Student: The target is a permease from Alphaproteobacteria, possibly just one domain of it: MTSHTPETLIDISTDLLRSLHDSLRRARKASETYLAQFEADLEINPDTAALKPQIAKLDGLIRDIQKVEKTLVDHEKTSGATGMVAFDLCAARDEIERRLAGLRAAIHDADAAGGDG

The starting minibinder is: SEIEESMEEAKEGLDEAIELIDEREAILESGESDPESKKKIQELLEEAIEILEETIKTLKKIIEAL

Here is the predicted structure of the unmutated complex.
């Protein structure tokens, strides 16, 4: 059994959820691009009309993907205190490190400007 | 767990569908418009749709279990 701490399980689940959400977004975008290309190709190639039933299915699937994406966002809000804390800590740490680096640079510049000419 | 296994399975289906769609784009970018290339493009779309349909069913069941 590898589940010694709840935080480890939460971190694994959060990474998998994020990866799944990213894959959903990428699949939706790829499918939307295909749809746009189909419409353009239909104007040029009459044979493209044979794909209309499959394209109608794809359009429906794009909408289903959008609903799943929305549901994942809604679940993050509903369960968000614990999951958002773990998620926020990673993003907050990166943001704090960025701000501290900026502060160190500003303090260094102020000392240099005041001391040298 | 069964939920995490199902989520990984769903992610793999999404990634595979993306690869099939990207393969179609590669054929179009090459400029090939012969009948074999057109048939391949249609087969790639049909396969991507089937994978997406199955994957979305799995995702909906997973989300309802959450």
């Amino acid at each position: 059994m590898t589940s010694h701490t709840p935080e480890t399980l939460i971190d694994i689940s959060t990474d998998l959820l994020r990866s799944l959400h990213d894959s959903l977004r990428r699949a939706r975008k790829a499918s939307e691009t295909y749809l746009a290309q189909f419409e353009a190709d239909l104007e040029i190639n009459p044979d493209t009309a044979a794909l209309k039933p499959q394209i109608a299915k794809l359009d429906g699937l794009i909408r289903d993907i959008q609903k799943v994406e929305k549901t994942l966002v809604d679940h993050e809000k509903t369960s968000g205190a614990t999951g958002m804390v773990a998620f926020d800590l990673c993003a907050a740490r990166d943001e704090i490190e960025r701000r501290l680096a900026g502060l160190r640079a500003a303090i260094h510049d102020a000392d240099a400007a005041g001391g040298d000419g | 767990s069964e939920i995490e296994e199902s989520m990984e399975e769903a992610k793999e289906g999404l990634d595979e569908a993306i690869e099939l769609i990207d393969e179609r784009e590669a054929i179009l970018e090459s400029g090939e418009s012969d009948p074999e290339s057109k048939k391949k493009i249609q087969e790639l779309l049909e396969e991507a749709i089937e994978i997406l349909e199955e994957t979305i069913k799995t995702l909906k069941k997973i989300i309802e279990a959450l």

Where do they meet?

Tutor: The binder's two helices lie against a helical face of the target. Target leucines such as Leu16, Leu20, Leu24 and Leu61 form a nonpolar strip with Val68 and Tyr34, bordered by polar residues such as Arg26, Gln54 and Asp64. Every structure, and every gain, loss or tie in binding, is computed rather than measured. Each mutant is compared with the template, the best design so far. Edited residues are always the binder's, and the partners they touch are the target's.

Student: Take Asp15→Thr/Ile56→Tyr/Ile63→Tyr. Asp15 bonds to Ser23 and Arg26, Ile56 touches Leu61, Asp64 and Ile65, and Ile63 touches Val68, Thr71 and Leu72.

Tutor: Predicted binding is sharply reduced, with no reliable placement of the binder. Losing a salt bridge or crowding the strip with two rings could each be responsible.

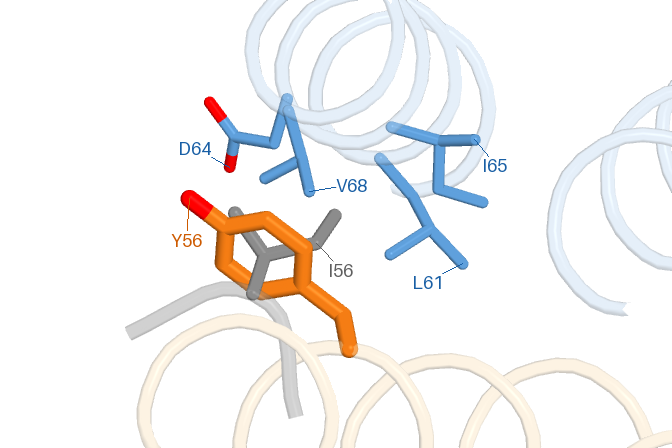
Ile56→Tyr near target Leu61, Asp64, Ile65 and Val68, with the old side chain gray, the new one orange and target residues blue. These views use one predicted model apiece and draw its polar contacts as dashes; the description keeps to bonds found in a majority of the models.

Student: And Glu4→Ser/Glu53→Phe/Lys60→Glu? Glu4 hydrogen-bonds to Ser13 and touches Leu16, Glu53 lies on Leu61, and Lys60 pairs with Asp64.

Tutor: Again predicted binding is greatly reduced, and the docking is uncertain. Glu60 may repel Asp64, though the other edits could contribute.

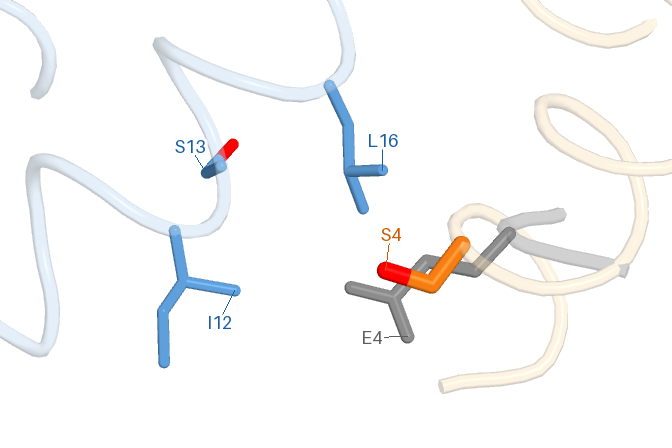
Glu4→Ser beside target Ile12, Ser13 and Leu16.

Student: What about Ile21→Val/Gln42→Asn? Ile21 sits against Ala30, Ser31 and Tyr34, and Gln42 against Leu51.

Tutor: Predicted binding is reduced. Val21 keeps Ala30 and Tyr34, adding a backbone hydrogen bond to the latter, but loses Ser31. Asn42 still reaches Leu51. Contacts shift elsewhere too, so the cause is unclear.

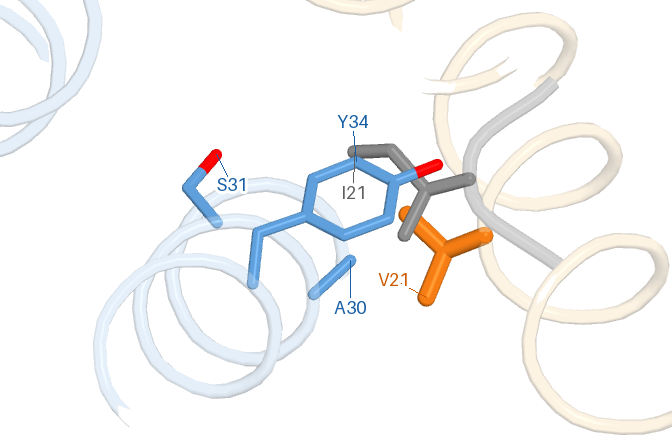
Ile21→Val with target Ala30, Ser31 and Tyr34.

Student: Consider Leu28→Lys/Leu45→Met/Lys60→Phe. Leu28 grazes Gln37, Leu45 meets Tyr34, Gln54 and Ile55, and Lys60 has its salt bridge to Asp64.

Tutor: Predicted binding is greatly improved, and this becomes the template. Lys28 still only brushes Gln37, Met45 rests on Tyr34, and Phe60 covers Asp64 and Val68. Extra nonpolar packing may outweigh an exposed salt bridge, but no single edit can take the credit.

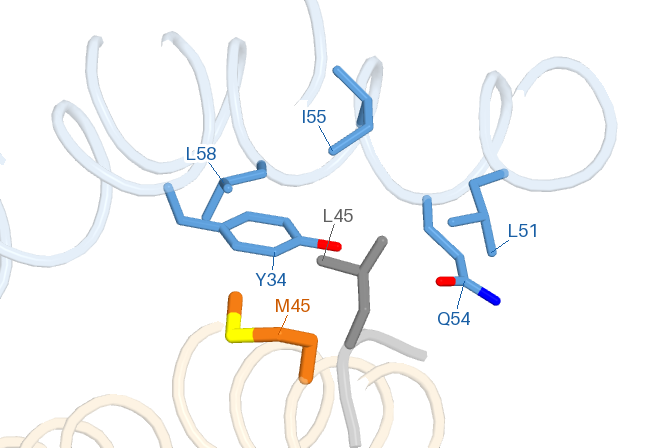
Leu45→Met among target Tyr34, Leu51, Gln54, Ile55 and Leu58.

Student: How about Leu59→Ala/Ile63→Val/Leu66→Gly? Leu59 touches Leu20, Leu24 and Val68, Ile63 touches Val68 and Thr71, and the terminal Leu66 leans on His75.

Tutor: No dependable complex emerges, and predicted binding is much reduced. All three side chains shrink, probably stripping away nonpolar packing.

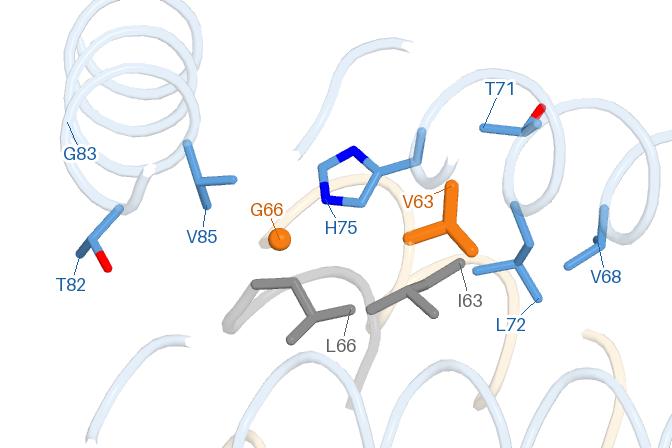
Ile63→Val/Leu66→Gly near target Val68, Thr71, Leu72 and His75.

Student: And Lys11→Arg/Ile63→Val? Lys11 lies against Ser19, and Ile63 against Val68 and Thr71.

Tutor: Conservative as they look, they leave predicted binding strongly reduced. Arg11 reaches Ser19 and Leu20, while Val63 trades Val68 for Leu72. A poorer fit at either position is possible, and the contacts don't settle which.

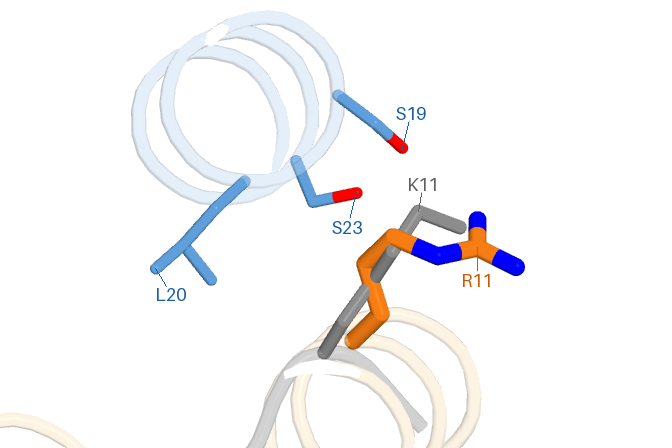
Lys11→Arg beside target Ser19, Leu20 and Ser23.

Student: What of Glu46→His/Leu52→Met/Leu59→Tyr? Glu46 hydrogen-bonds to Gln54, Leu52 meets Leu61, and Leu59 nestles among Leu20, Leu24 and Val68.

Tutor: Predicted binding is heavily reduced, without a trustworthy arrangement. Tyrosine may be too large and polar for that nonpolar spot, though it isn't tested alone.

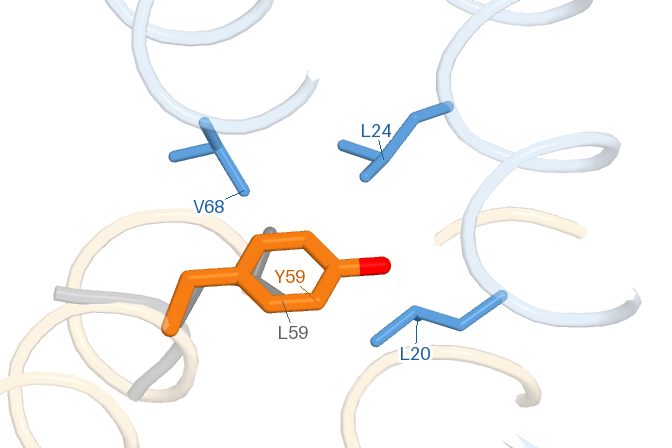
Leu59→Tyr, laid onto the template's pose, with target Leu20, Leu24 and Val68.

Student: Take Thr58→Ile, on the second helix. Thr58 has no consistent partner on the target.

Tutor: Predicted binding is improved, so Ile58 joins the template. It has no regular partner either, so contacts don't explain the gain. Isoleucine suits helices better than threonine and might steady the binder's fold.

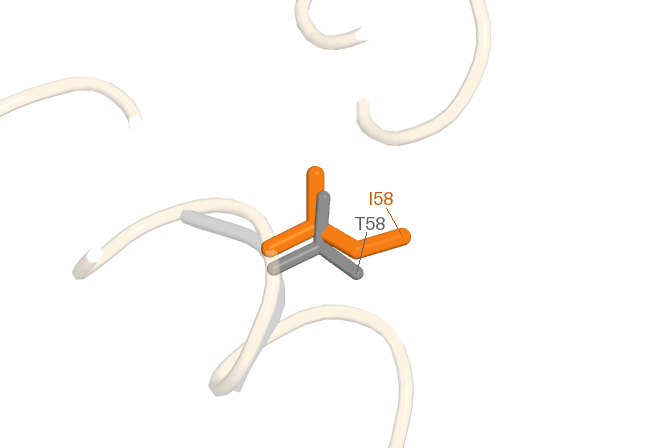
Thr58→Ile, with no target residue close enough to draw.

Student: And Lys11→Ala, at the residue lying against Ser19?

Tutor: That alone leaves predicted binding greatly reduced. Ala11 makes no lasting contact and the binder shifts: its Arg24 gains a salt bridge to Asp41, while its Glu46 loses the hydrogen bond to Gln54. Lysine's long, slender chain may help seat the first helix.

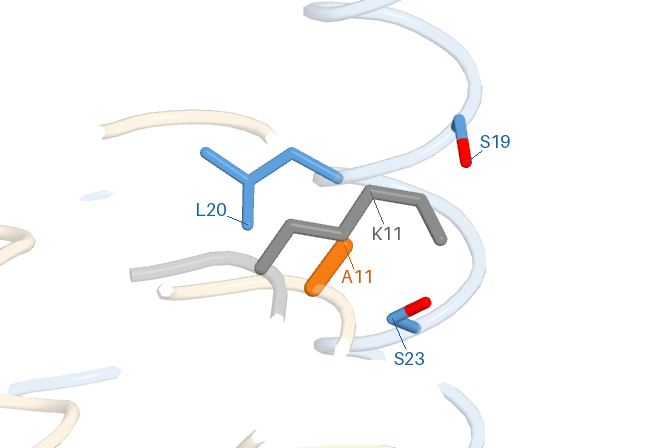
Lys11→Ala near target Ser19, Leu20 and Ser23.

Student: Consider Glu46→Leu/Ile56→Trp. Glu46 bonds to Gln54, and Ile56 fits against Leu61, Asp64 and Ile65.

Tutor: Predicted binding is severely reduced, and the binder's position is unresolved. Leucine cannot make that hydrogen bond, and tryptophan may overfill position 56, as tyrosine may have.

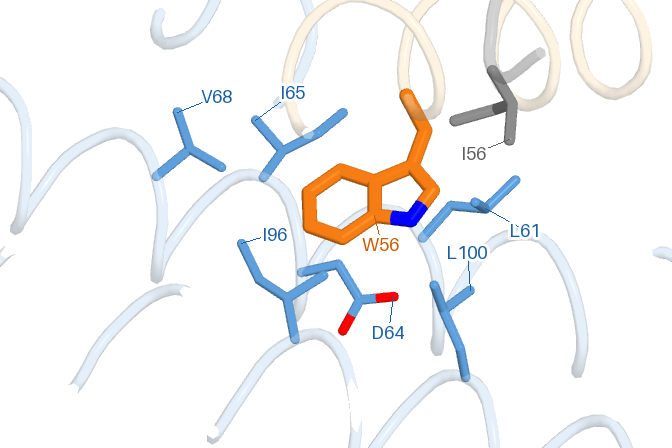
Ile56→Trp with target Leu61, Asp64, Ile65 and Val68.

Student: What about Lys11→Tyr/Ile21→Tyr/Met45→Ile? In the template these touch Ser19, Ala30 and Tyr34, respectively.

Tutor: With no credible docking, predicted binding is far reduced. The rings might hold the first helix off the target, but the three effects can't be separated.

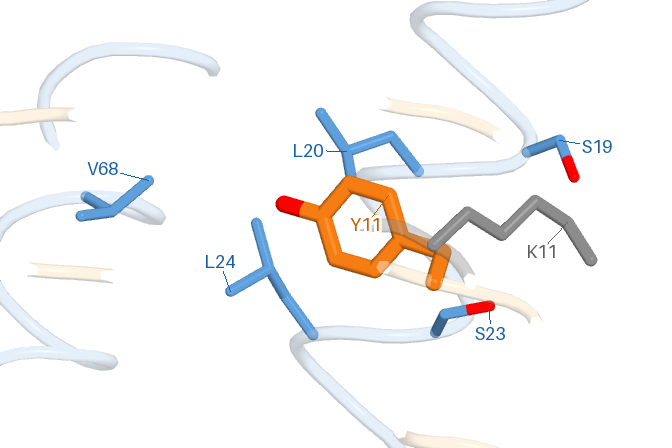
Lys11→Tyr, laid onto the template's pose, near target Ser19, Leu20, Ser23 and Leu24.

Student: And Glu4→Asn/Lys11→Phe? Glu4 now rests on Ile12 and Leu16, and Lys11 on Ser19.

Tutor: Predicted binding is steeply reduced, and the placement is again unreliable. Asn4 may contribute, but the recurring losses when Lys11 changes suggest that its shape and charge suit this spot.

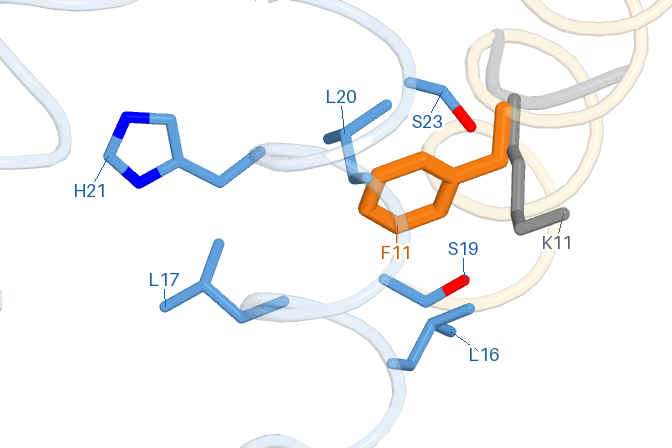
Lys11→Phe, laid onto the template's pose, near target Leu16, Ser19, Leu20 and Ser23.

Student: How about Glu25→Tyr? Glu25 hydrogen-bonds to Gln37.

Tutor: Predicted binding is essentially unchanged, so the template stays. Tyr25 lies against Gln37 instead, suggesting that this hydrogen bond is dispensable.

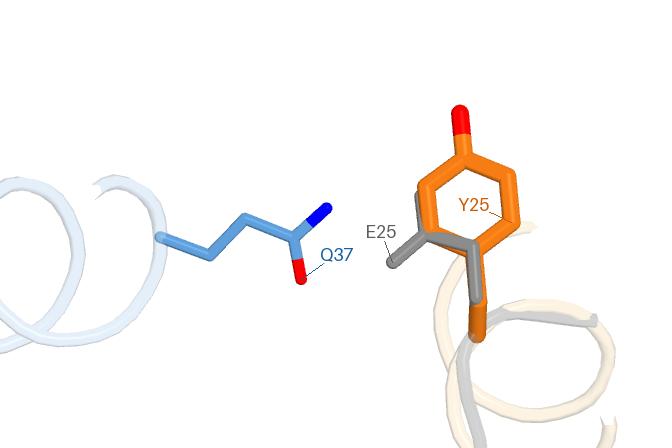
Glu25→Tyr beside target Gln37.

Student: Take Leu59→Gln, where the leucine meets Leu20, Leu24 and Val68.

Tutor: Predicted binding is drastically reduced, and no convincing complex forms. Glutamine is similar in size, but its amide would probably be buried without hydrogen-bond partners. Together with the alanine and tyrosine mutants, this points to a need for a medium-sized nonpolar side chain.

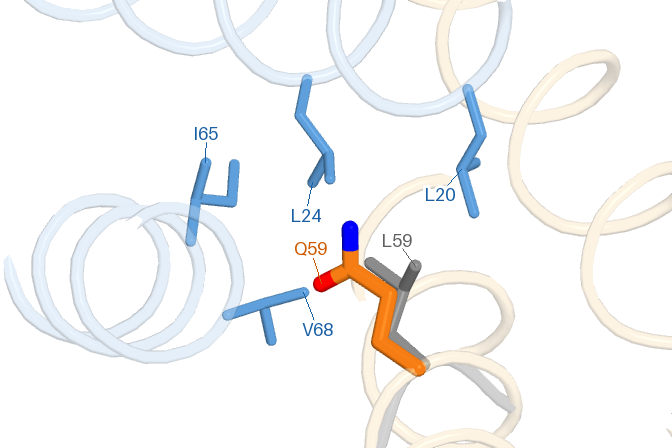
Leu59→Gln, laid onto the template's pose, among target Leu20, Leu24, Ile65 and Val68.

Student: And Glu4→Tyr/Ile21→Glu/Glu25→Asn? Glu4 touches Ile12 and Leu16, Ile21 touches Ala30, and Glu25 bonds to Gln37.

Tutor: Overall, predicted binding is about unchanged, and the edits aren't kept. Tyr4 retains both partners, Glu21 keeps Ala30 and hydrogen-bonds to Tyr34, and Asn25 loses contact. The binder's Lys28 also loses a salt bridge it has in the template, to Asp41. Gains and losses may cancel.

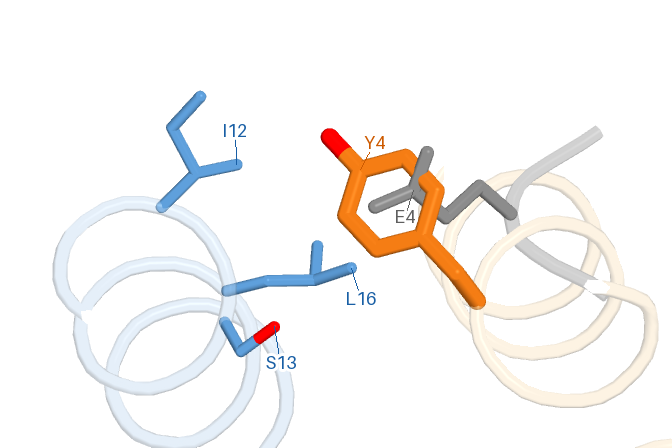
Glu4→Tyr beside target Ile12, Ser13 and Leu16.

Student: Consider Glu8→Ile/Arg24→Asp. Glu8 lies on Leu16, while Arg24 leans on Tyr34 and hydrogen-bonds to Gln37.

Tutor: Predicted binding is improved, and both edits enter the template. Ile8 offers Leu16 a nonpolar partner. Asp24 hydrogen-bonds to Tyr34, and the binder's Ile21 and Glu25 also settle against that ring. Better matching at Leu16, closer packing around Tyr34, or both could explain it.

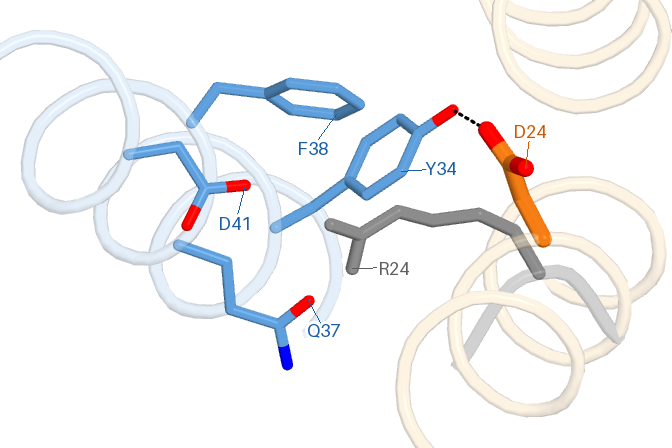
Arg24→Asp near target Tyr34, Gln37, Phe38 and Asp41.

Student: What about Leu66→Tyr, where the leucine rests on His75?

Tutor: Predicted binding is reduced. Tyr66 still meets His75, but the binder's Met7 loses Leu17 and its Ile21 loses Ser31. The larger ring may nudge the binder out of its fit.

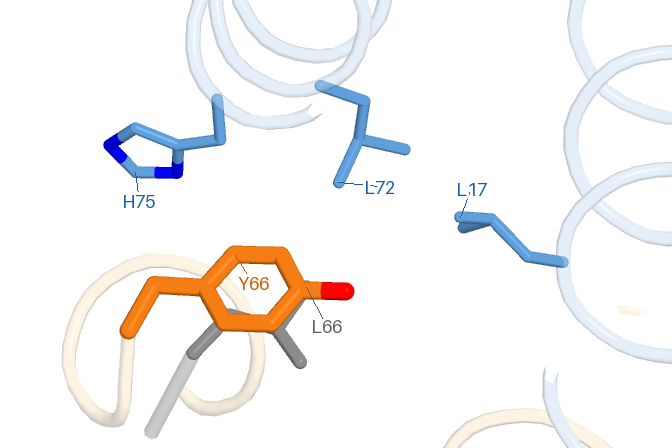
Leu66→Tyr near target Leu17, Leu72 and His75.

Student: Which design is best overall?

Tutor: The one carrying Glu8→Ile/Arg24→Asp/Leu28→Lys/Leu45→Met/Thr58→Ile/Lys60→Phe. Its modelled interface is confident, and predicted binding is greatly improved over the start: SEIEESMIEAKEGLDEAIELIDEDEAIKESGESDPESKKKIQELMEEAIEILEETIKILFKIIEAL

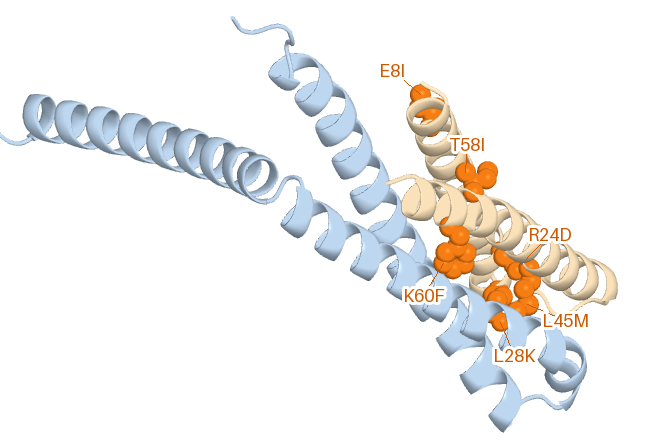
The whole final complex, with the target pale blue, the binder pale orange and side chains that differ from the start as orange spheres.

Student: So what does this target want from a binder?

Tutor: The predictions favor close-fitting nonpolar side chains along its leucine-rich strip. Single edits make the clearest cases for the binder's Leu59, against Leu20, Leu24 and Val68, and for its long Lys11 beside Ser19. They also support Ile58, away from the interface, and leucine over tyrosine at 66.

Grouped edits suggest keeping Ile56 and Ile63, and adopting Ile8 on Leu16, Phe60 over Val68, Met45 and Asp24 around Tyr34, and Lys28 near Asp41. The binder's Met7, Leu14, Ile18 and Ile49 also pack in the model but are untested. At the polar border, Asp15 pairs with Arg26 and Glu46 with Gln54, though neither is changed alone. Position 25 appears tolerant.

The predictions argue against shrinking the core side chains, putting a polar group at 59 or replacing Lys11. Less certainly, they disfavor aromatic rings at 56, 59 and 63, and an acid at 60 facing the target's Asp64.